# Editing a minibinder against an SRPBCC family protein

A proline in a loop leading into a β-strand marked the site on this target, an SRPBCC family protein from Methanosarcinales. In the starting model, a 63-residue minibinder surrounded that proline with side chains from its second strand and both helices. All structures and binding effects described here were computed, and none was measured.

Target sequence: MPESQIEFEVKAPIESVWGLMADPEMSTHCIPGLLSCEITGPNTNLWVMEFQIGPIIKRIEMRSTTVELDPPYHGKWVGKAKGIRMSGEIDLRENTNSSTSVSYKLTLKPKSIFLLSMLSFIEEKLKRDVKQYAENVKYHVEKNI

Starting binder: DPKRKLRRSGGTVTVVVDDDESPAAQELMMKVFALSLTNTPEEFEAKALALMEEPGNYAVVDV

Each mutant was made from the incumbent, the best design up to that point.

## 1. D20E+E21T+Q26W+M29I

D20E+E21T+Q26W+M29I was predicted to diminish binding sharply. In the binder's loop, D20 had grazed target K58 and E21 had formed a salt bridge with it. In helix 1, Q26 had hydrogen-bonded to the backbone of target I113 and F114, while M29 lay against I56 and F114. The mutant had no reliable placement, and no single edit could be blamed.

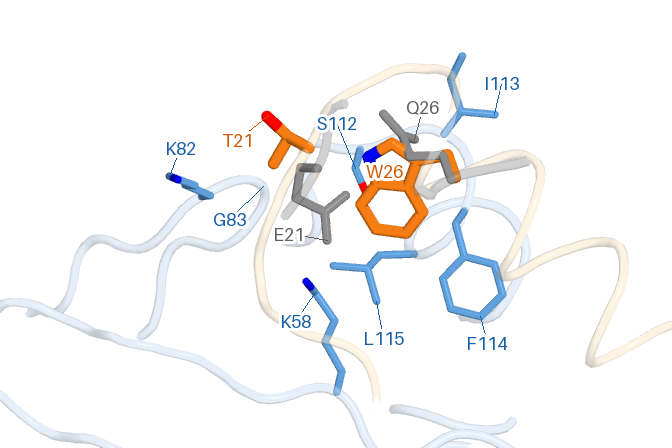
E21T and Q26W overlaid on the earlier pose near target K58, K82, I113 and F114, with old side chains gray, new ones orange and target residues blue. Throughout, dashed lines are the polar contacts of just the one model drawn; only those that persist from model to model count as bonds in the text.

## 2. M30F+F33D

With M30F+F33D, predicted binding was far weaker. On binder helix 1, M30 had touched target F114, and F33 had nestled among P55, M118 and F121. No dependable complex emerged. Placing a carboxylate in that nonpolar patch was a plausible cost, though the pair did not isolate it.

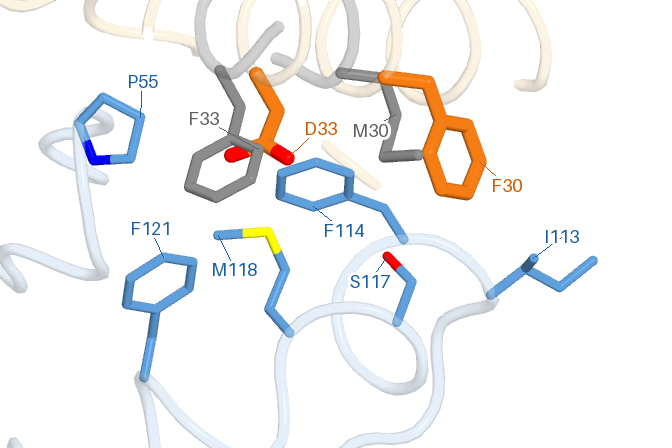
F33D and M30F beside target P55, F114, M118 and F121.

## 3. D1S

D1S made predicted binding much weaker. The binder's first residue had no lasting contact with the target, yet the mutant could not be placed with confidence. The contacts did not explain this result.

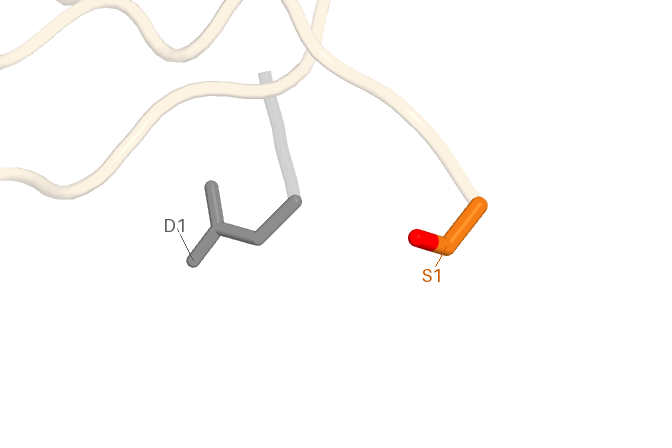
D1S overlaid on the earlier pose, with no target residue near enough to draw.

## 4. R7N+D19Y

R7N+D19Y was predicted to diminish binding. On binder strand 1, N7 lost the arginine's salt bridge to target E50 and its contact with I57. In the loop, Y19 kept the backbone hydrogen bond to target R59 but lost the one to K82. New packing against target R59 and I53 apparently did not compensate.

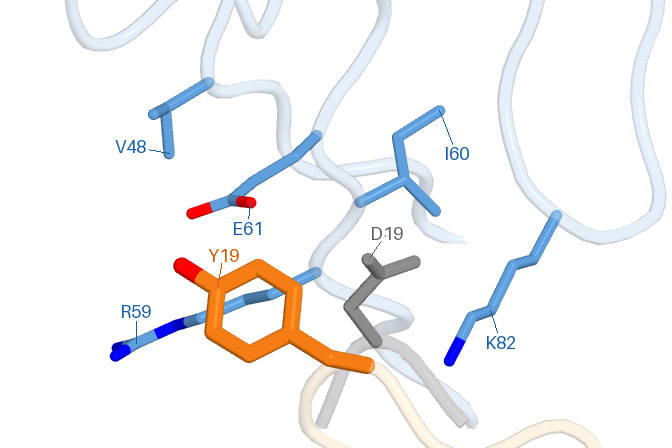
D19Y among target R59, I60, E61 and K82.

## 5. V13A+D20H

Predicted binding was far weaker for V13A+D20H. Binder V13, on strand 2, had only brushed target P55, as loop residue D20 had K58. The mutant gave no trustworthy complex, and such light contacts offered little explanation.

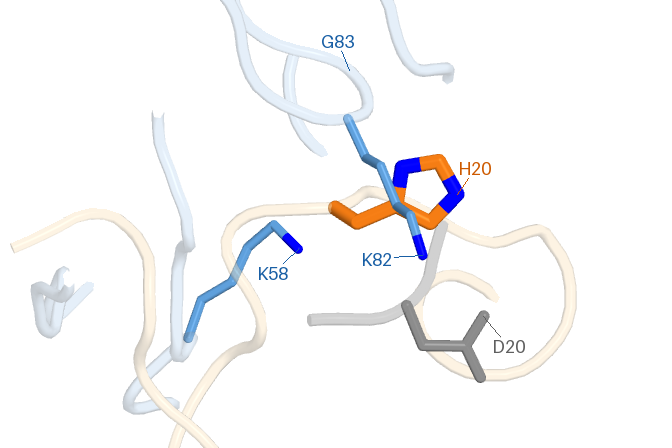
D20H overlaid on the earlier pose near target K58, K82 and G83.

## 6. D18S

D18S was predicted to boost binding and became the incumbent. At the end of binder strand 2, aspartate had skimmed target K58 and R59, whereas serine settled against R59. Binder R7 and Q26 stopped packing against target I57 and F114, respectively. A small neutral residue may have fitted better beside the paired strands, or eased repulsion within the binder's acidic loop.

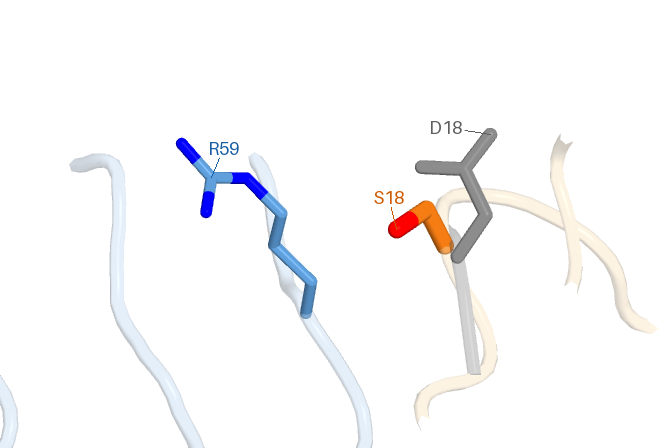
D18S next to target R59.

## 7. R7F+V17T

R7F+V17T left predicted binding much weaker, with no reliable placement. Phenylalanine could not reproduce binder R7's salt bridge to target E50. On strand 2, V17 had paired backbone to backbone with target I57 and R59. Threonine can make the same bonds, so any cost there probably came from its more polar side chain.

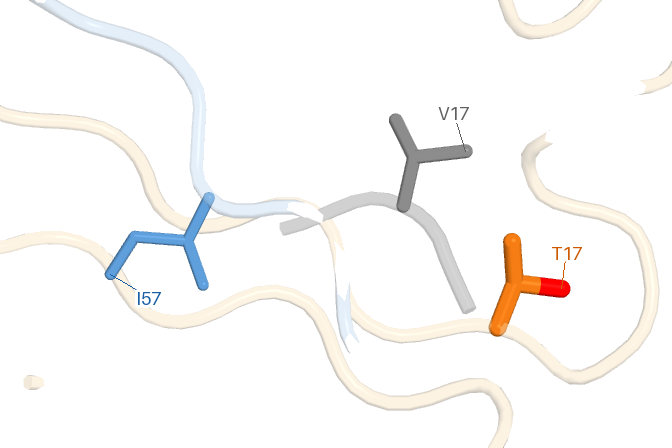
V17T overlaid on the earlier pose beside target I57.

## 8. E21K

E21K was predicted to diminish binding greatly. Binder E21 had formed a salt bridge with target K58, hydrogen-bonded to S112 and rested against K82 and G83. The mutant's position was uncertain, but a positive charge between these lysines would likely turn attraction into repulsion.

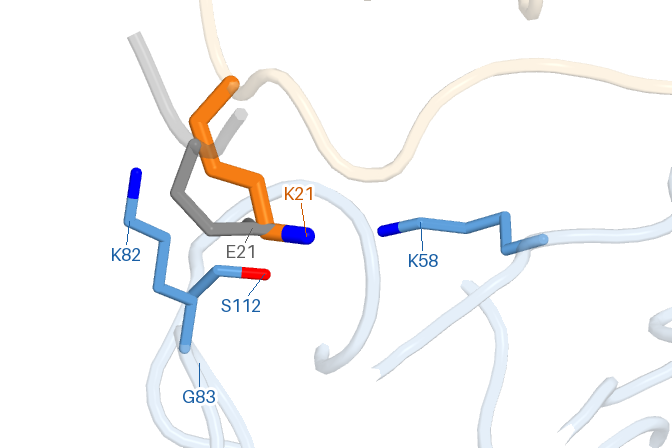
E21K with target K58, K82, G83 and S112.

## 9. M30F+E53K

M30F+E53K gave stronger predicted binding, and both edits were carried forward. Where binder M30 had reached only target F114, F30 spread across I113, F114 and S117. Position 53, on binder helix 2, made no persistent contact before or after. The broad aromatic ring was the likelier contributor, although it was not tested alone. This also cast suspicion on F33D in mutant 2.

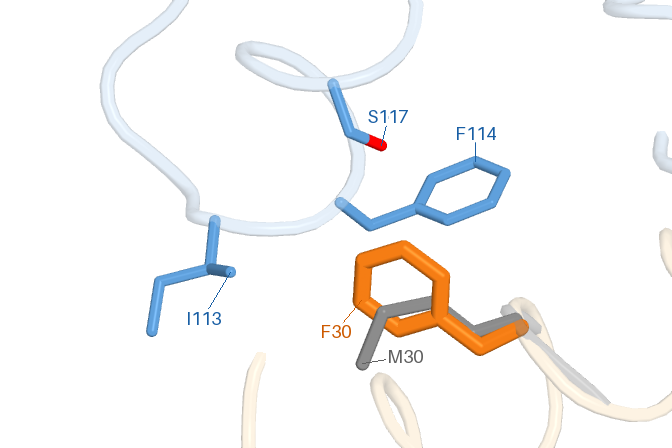
M30F against target I113, F114 and S117.

## 10. M29L

With M29L, predicted binding was far weaker. Leucine on binder helix 1 still met target I56 and F114 but no longer K58. Binder D19 lost its backbone hydrogen bonds to target R59 and K82. Target K58 exchanged its salt bridge with binder E21 for one with D20 and gained a hydrogen bond to S18. Methionine's longer, unbranched chain may have kept K58 and the binder loop aligned.

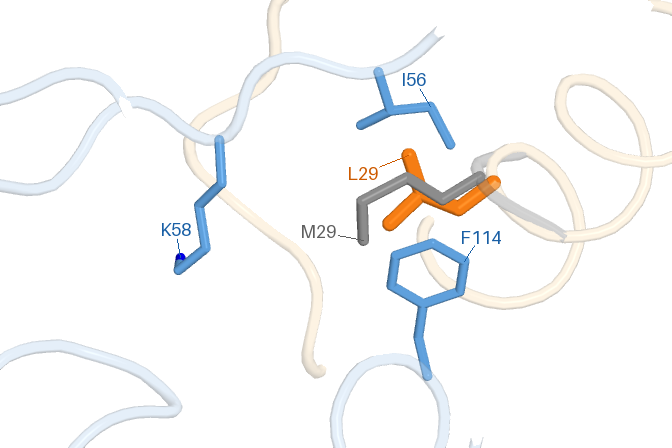
M29L among target I56, K58 and F114.

## 11. K5R+T12V+S18D+F30M

K5R+T12V+S18D+F30M was predicted to diminish binding substantially. Restoring methionine at binder position 30 gave up the packing against target I113, F114 and S117. Binder V17 and D19 lost backbone hydrogen bonds to target R59 and K82, respectively, despite added packing at I56 and I57. Strand residues R5 and V12 had no stable target partners, so the two reversions were the more plausible causes.

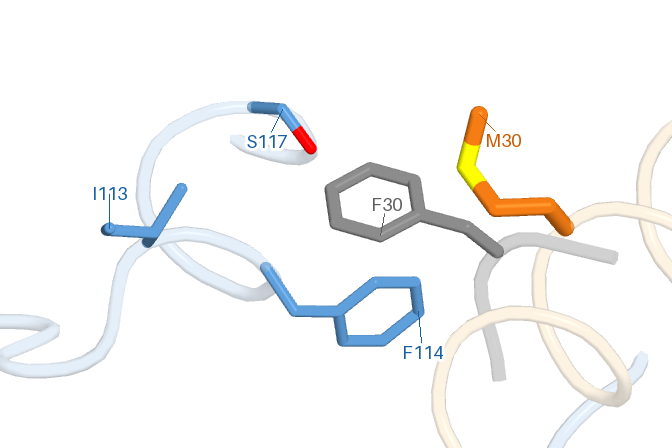
F30M beside target I113, F114 and S117.

## 12. R7H

Predicted binding was weaker with R7H. The binder's salt bridge to target E50 disappeared, and histidine found no lasting replacement. Since histidine is shorter and mostly neutral, this single edit suggested that arginine's reach and charge were useful here.

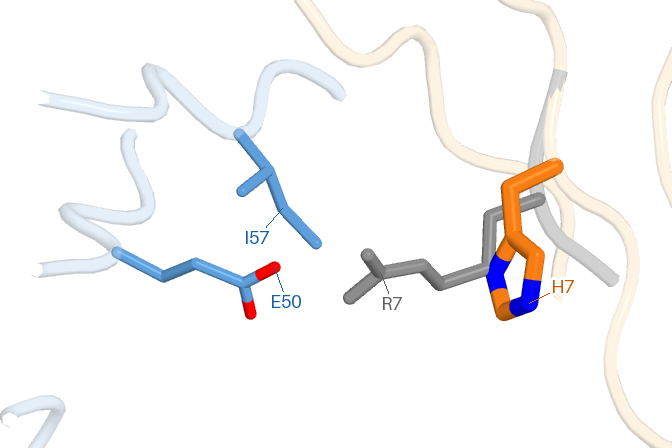
R7H near target E50 and I57.

## 13. R7D+V17K+S18E+D19L

R7D+V17K+S18E+D19L produced much weaker predicted binding and no credible complex. Judged from the incumbent, binder D7 would face the like charge of target E50, K17 would sit near K58 and R59, and L19 would forfeit a salt bridge to K82. S18E also returned an acid to strand 2. These possible costs could not be separated.

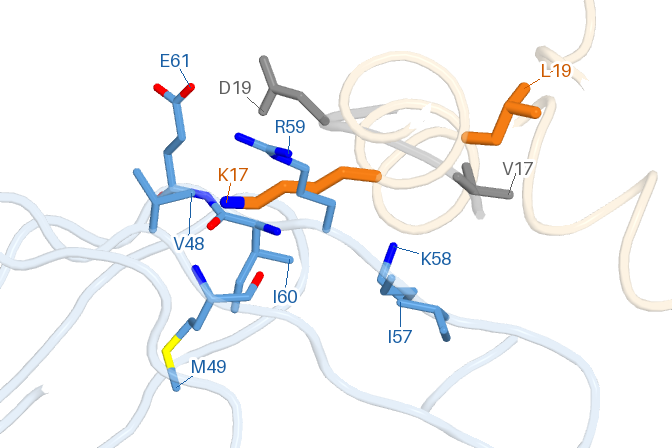
D19L and V17K overlaid on the earlier pose along target I57, K58, R59, I60 and E61.

## 14. V15P

V15P was predicted to diminish binding severely. On binder strand 2, V15 had exchanged backbone hydrogen bonds with target P55 and I57. The mutant could not be reliably positioned. Proline lacks an amide hydrogen and distorts strands, so it probably broke the pairing.

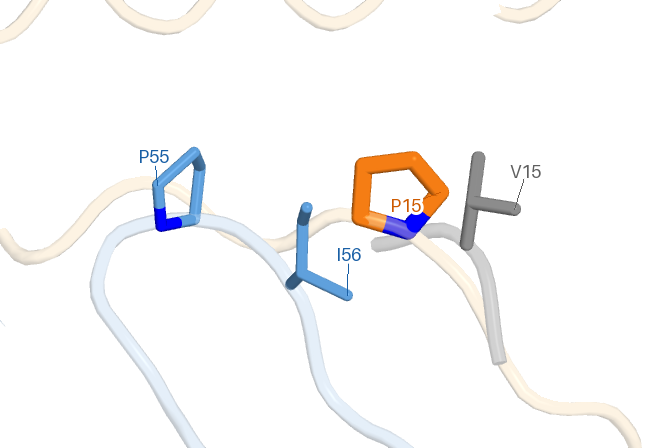
V15P beside target P55 and I56.

## 15. S18D

S18D made predicted binding weaker. Binder S18 had only lightly touched target R59 in this incumbent, while D18 formed a salt bridge with it, and Q26 regained packing against target F114. Those gains did not explain the outcome, which nevertheless agreed with mutant 6. Crowding acids together, or partly stripping water from one, may have cost more than the ion pair returned.

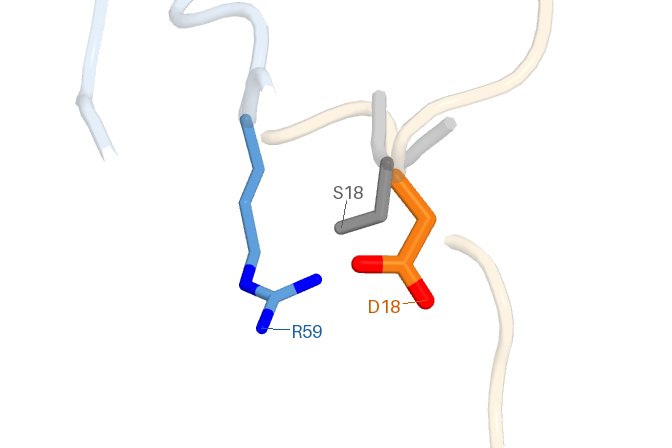
S18D next to target R59.

## 16. Q26W+M29W

For Q26W+M29W, predicted binding was far weaker, and the modelled arrangement was unreliable. Binder Q26 had hydrogen-bonded to the backbone of target I113 and F114, and M29 had fitted among I56, K58 and F114. Two bulky indoles may have overcrowded this face of helix 1.

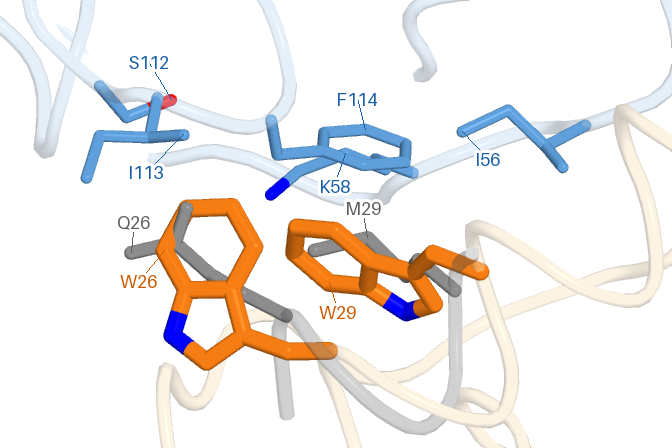
M29W and Q26W near target I56, K58, I113 and F114.

## 17. T14R+D20N+F30N+F33W

T14R+D20N+F30N+F33W was predicted to diminish binding steeply. Binder T14 had lain against target P55 and I57, D20 had grazed K58, and F30 and F33 had covered the target's helical patch. Without a dependable complex, added polarity at 30 and added bulk at 14 and 33 remained only candidate causes.

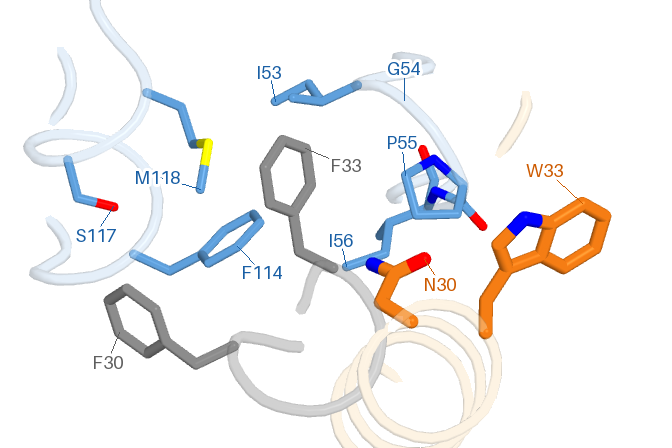
F33W and F30N overlaid on the earlier pose near target P55, F114, S117 and M118.

## 18. D1S+T12V+P55A+N57D

D1S+T12V+P55A+N57D was predicted to boost binding and became the incumbent. These binder positions lay in loops (1 and 57), strand 2 (12) and helix 2 (55). None held a target contact before or after, leaving the gain unexplained. Valine suits strands and alanine suits helices, so the binder's own fold may have benefited. D1S alone had fared very poorly in an earlier background, which cautioned against crediting it.

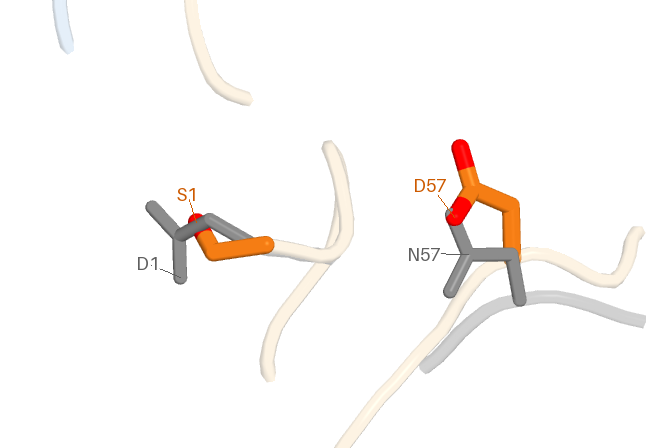
D1S and N57D, with no target residue near enough to draw.

## The final design

Mutant 18 was the best overall, carrying D1S+T12V+D18S+M30F+E53K+P55A+N57D. Its predicted binding was far stronger than the starting design's, and its interface was modelled with confidence.

Final binder: SPKRKLRRSGGVVTVVVSDDESPAAQELMFKVFALSLTNTPEEFEAKALALMKEAGDYAVVDV

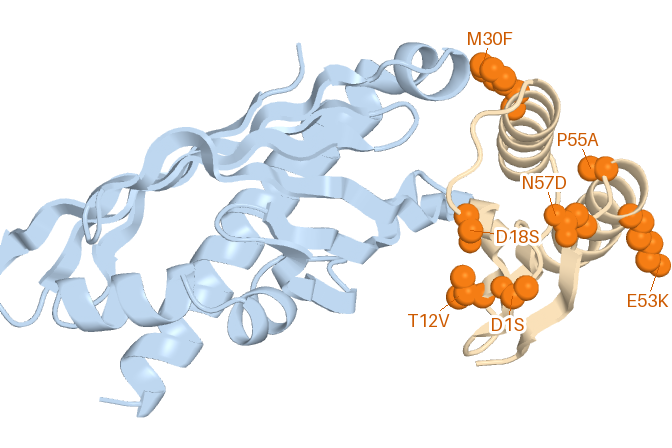
The whole final complex, with the target pale blue, the binder pale orange and side chains that differ from the start as orange spheres.

## What this target wants

The predictions favored a binder strand paired with the target's backbone from P55 to R59, through binder V15, V17 and D19. Binder T14 and V16 covered target I57, and small, neutral serine was preferred to aspartate at 18.

They also favored a nonpolar helix face: flexible methionine at binder 29, phenylalanine at 30 against target I113, F114 and S117, and phenylalanine at 33 against P55, M118 and F121. Binder V32, S36 and F44 completed the enclosure of target P55 but were never varied.

Around this core, the favored designs matched polar partners: binder R7 to target E50, E21 to K58, D19 to K82, and Q26 to the backbone of I113 and F114.

Single edits argued against binder proline at 15, aspartate at 18, lysine at 21, leucine at 29 and histidine at 7. The predictions also disfavored tryptophans on helix 1 and polar replacements for its phenylalanines, though that evidence came only from combined edits.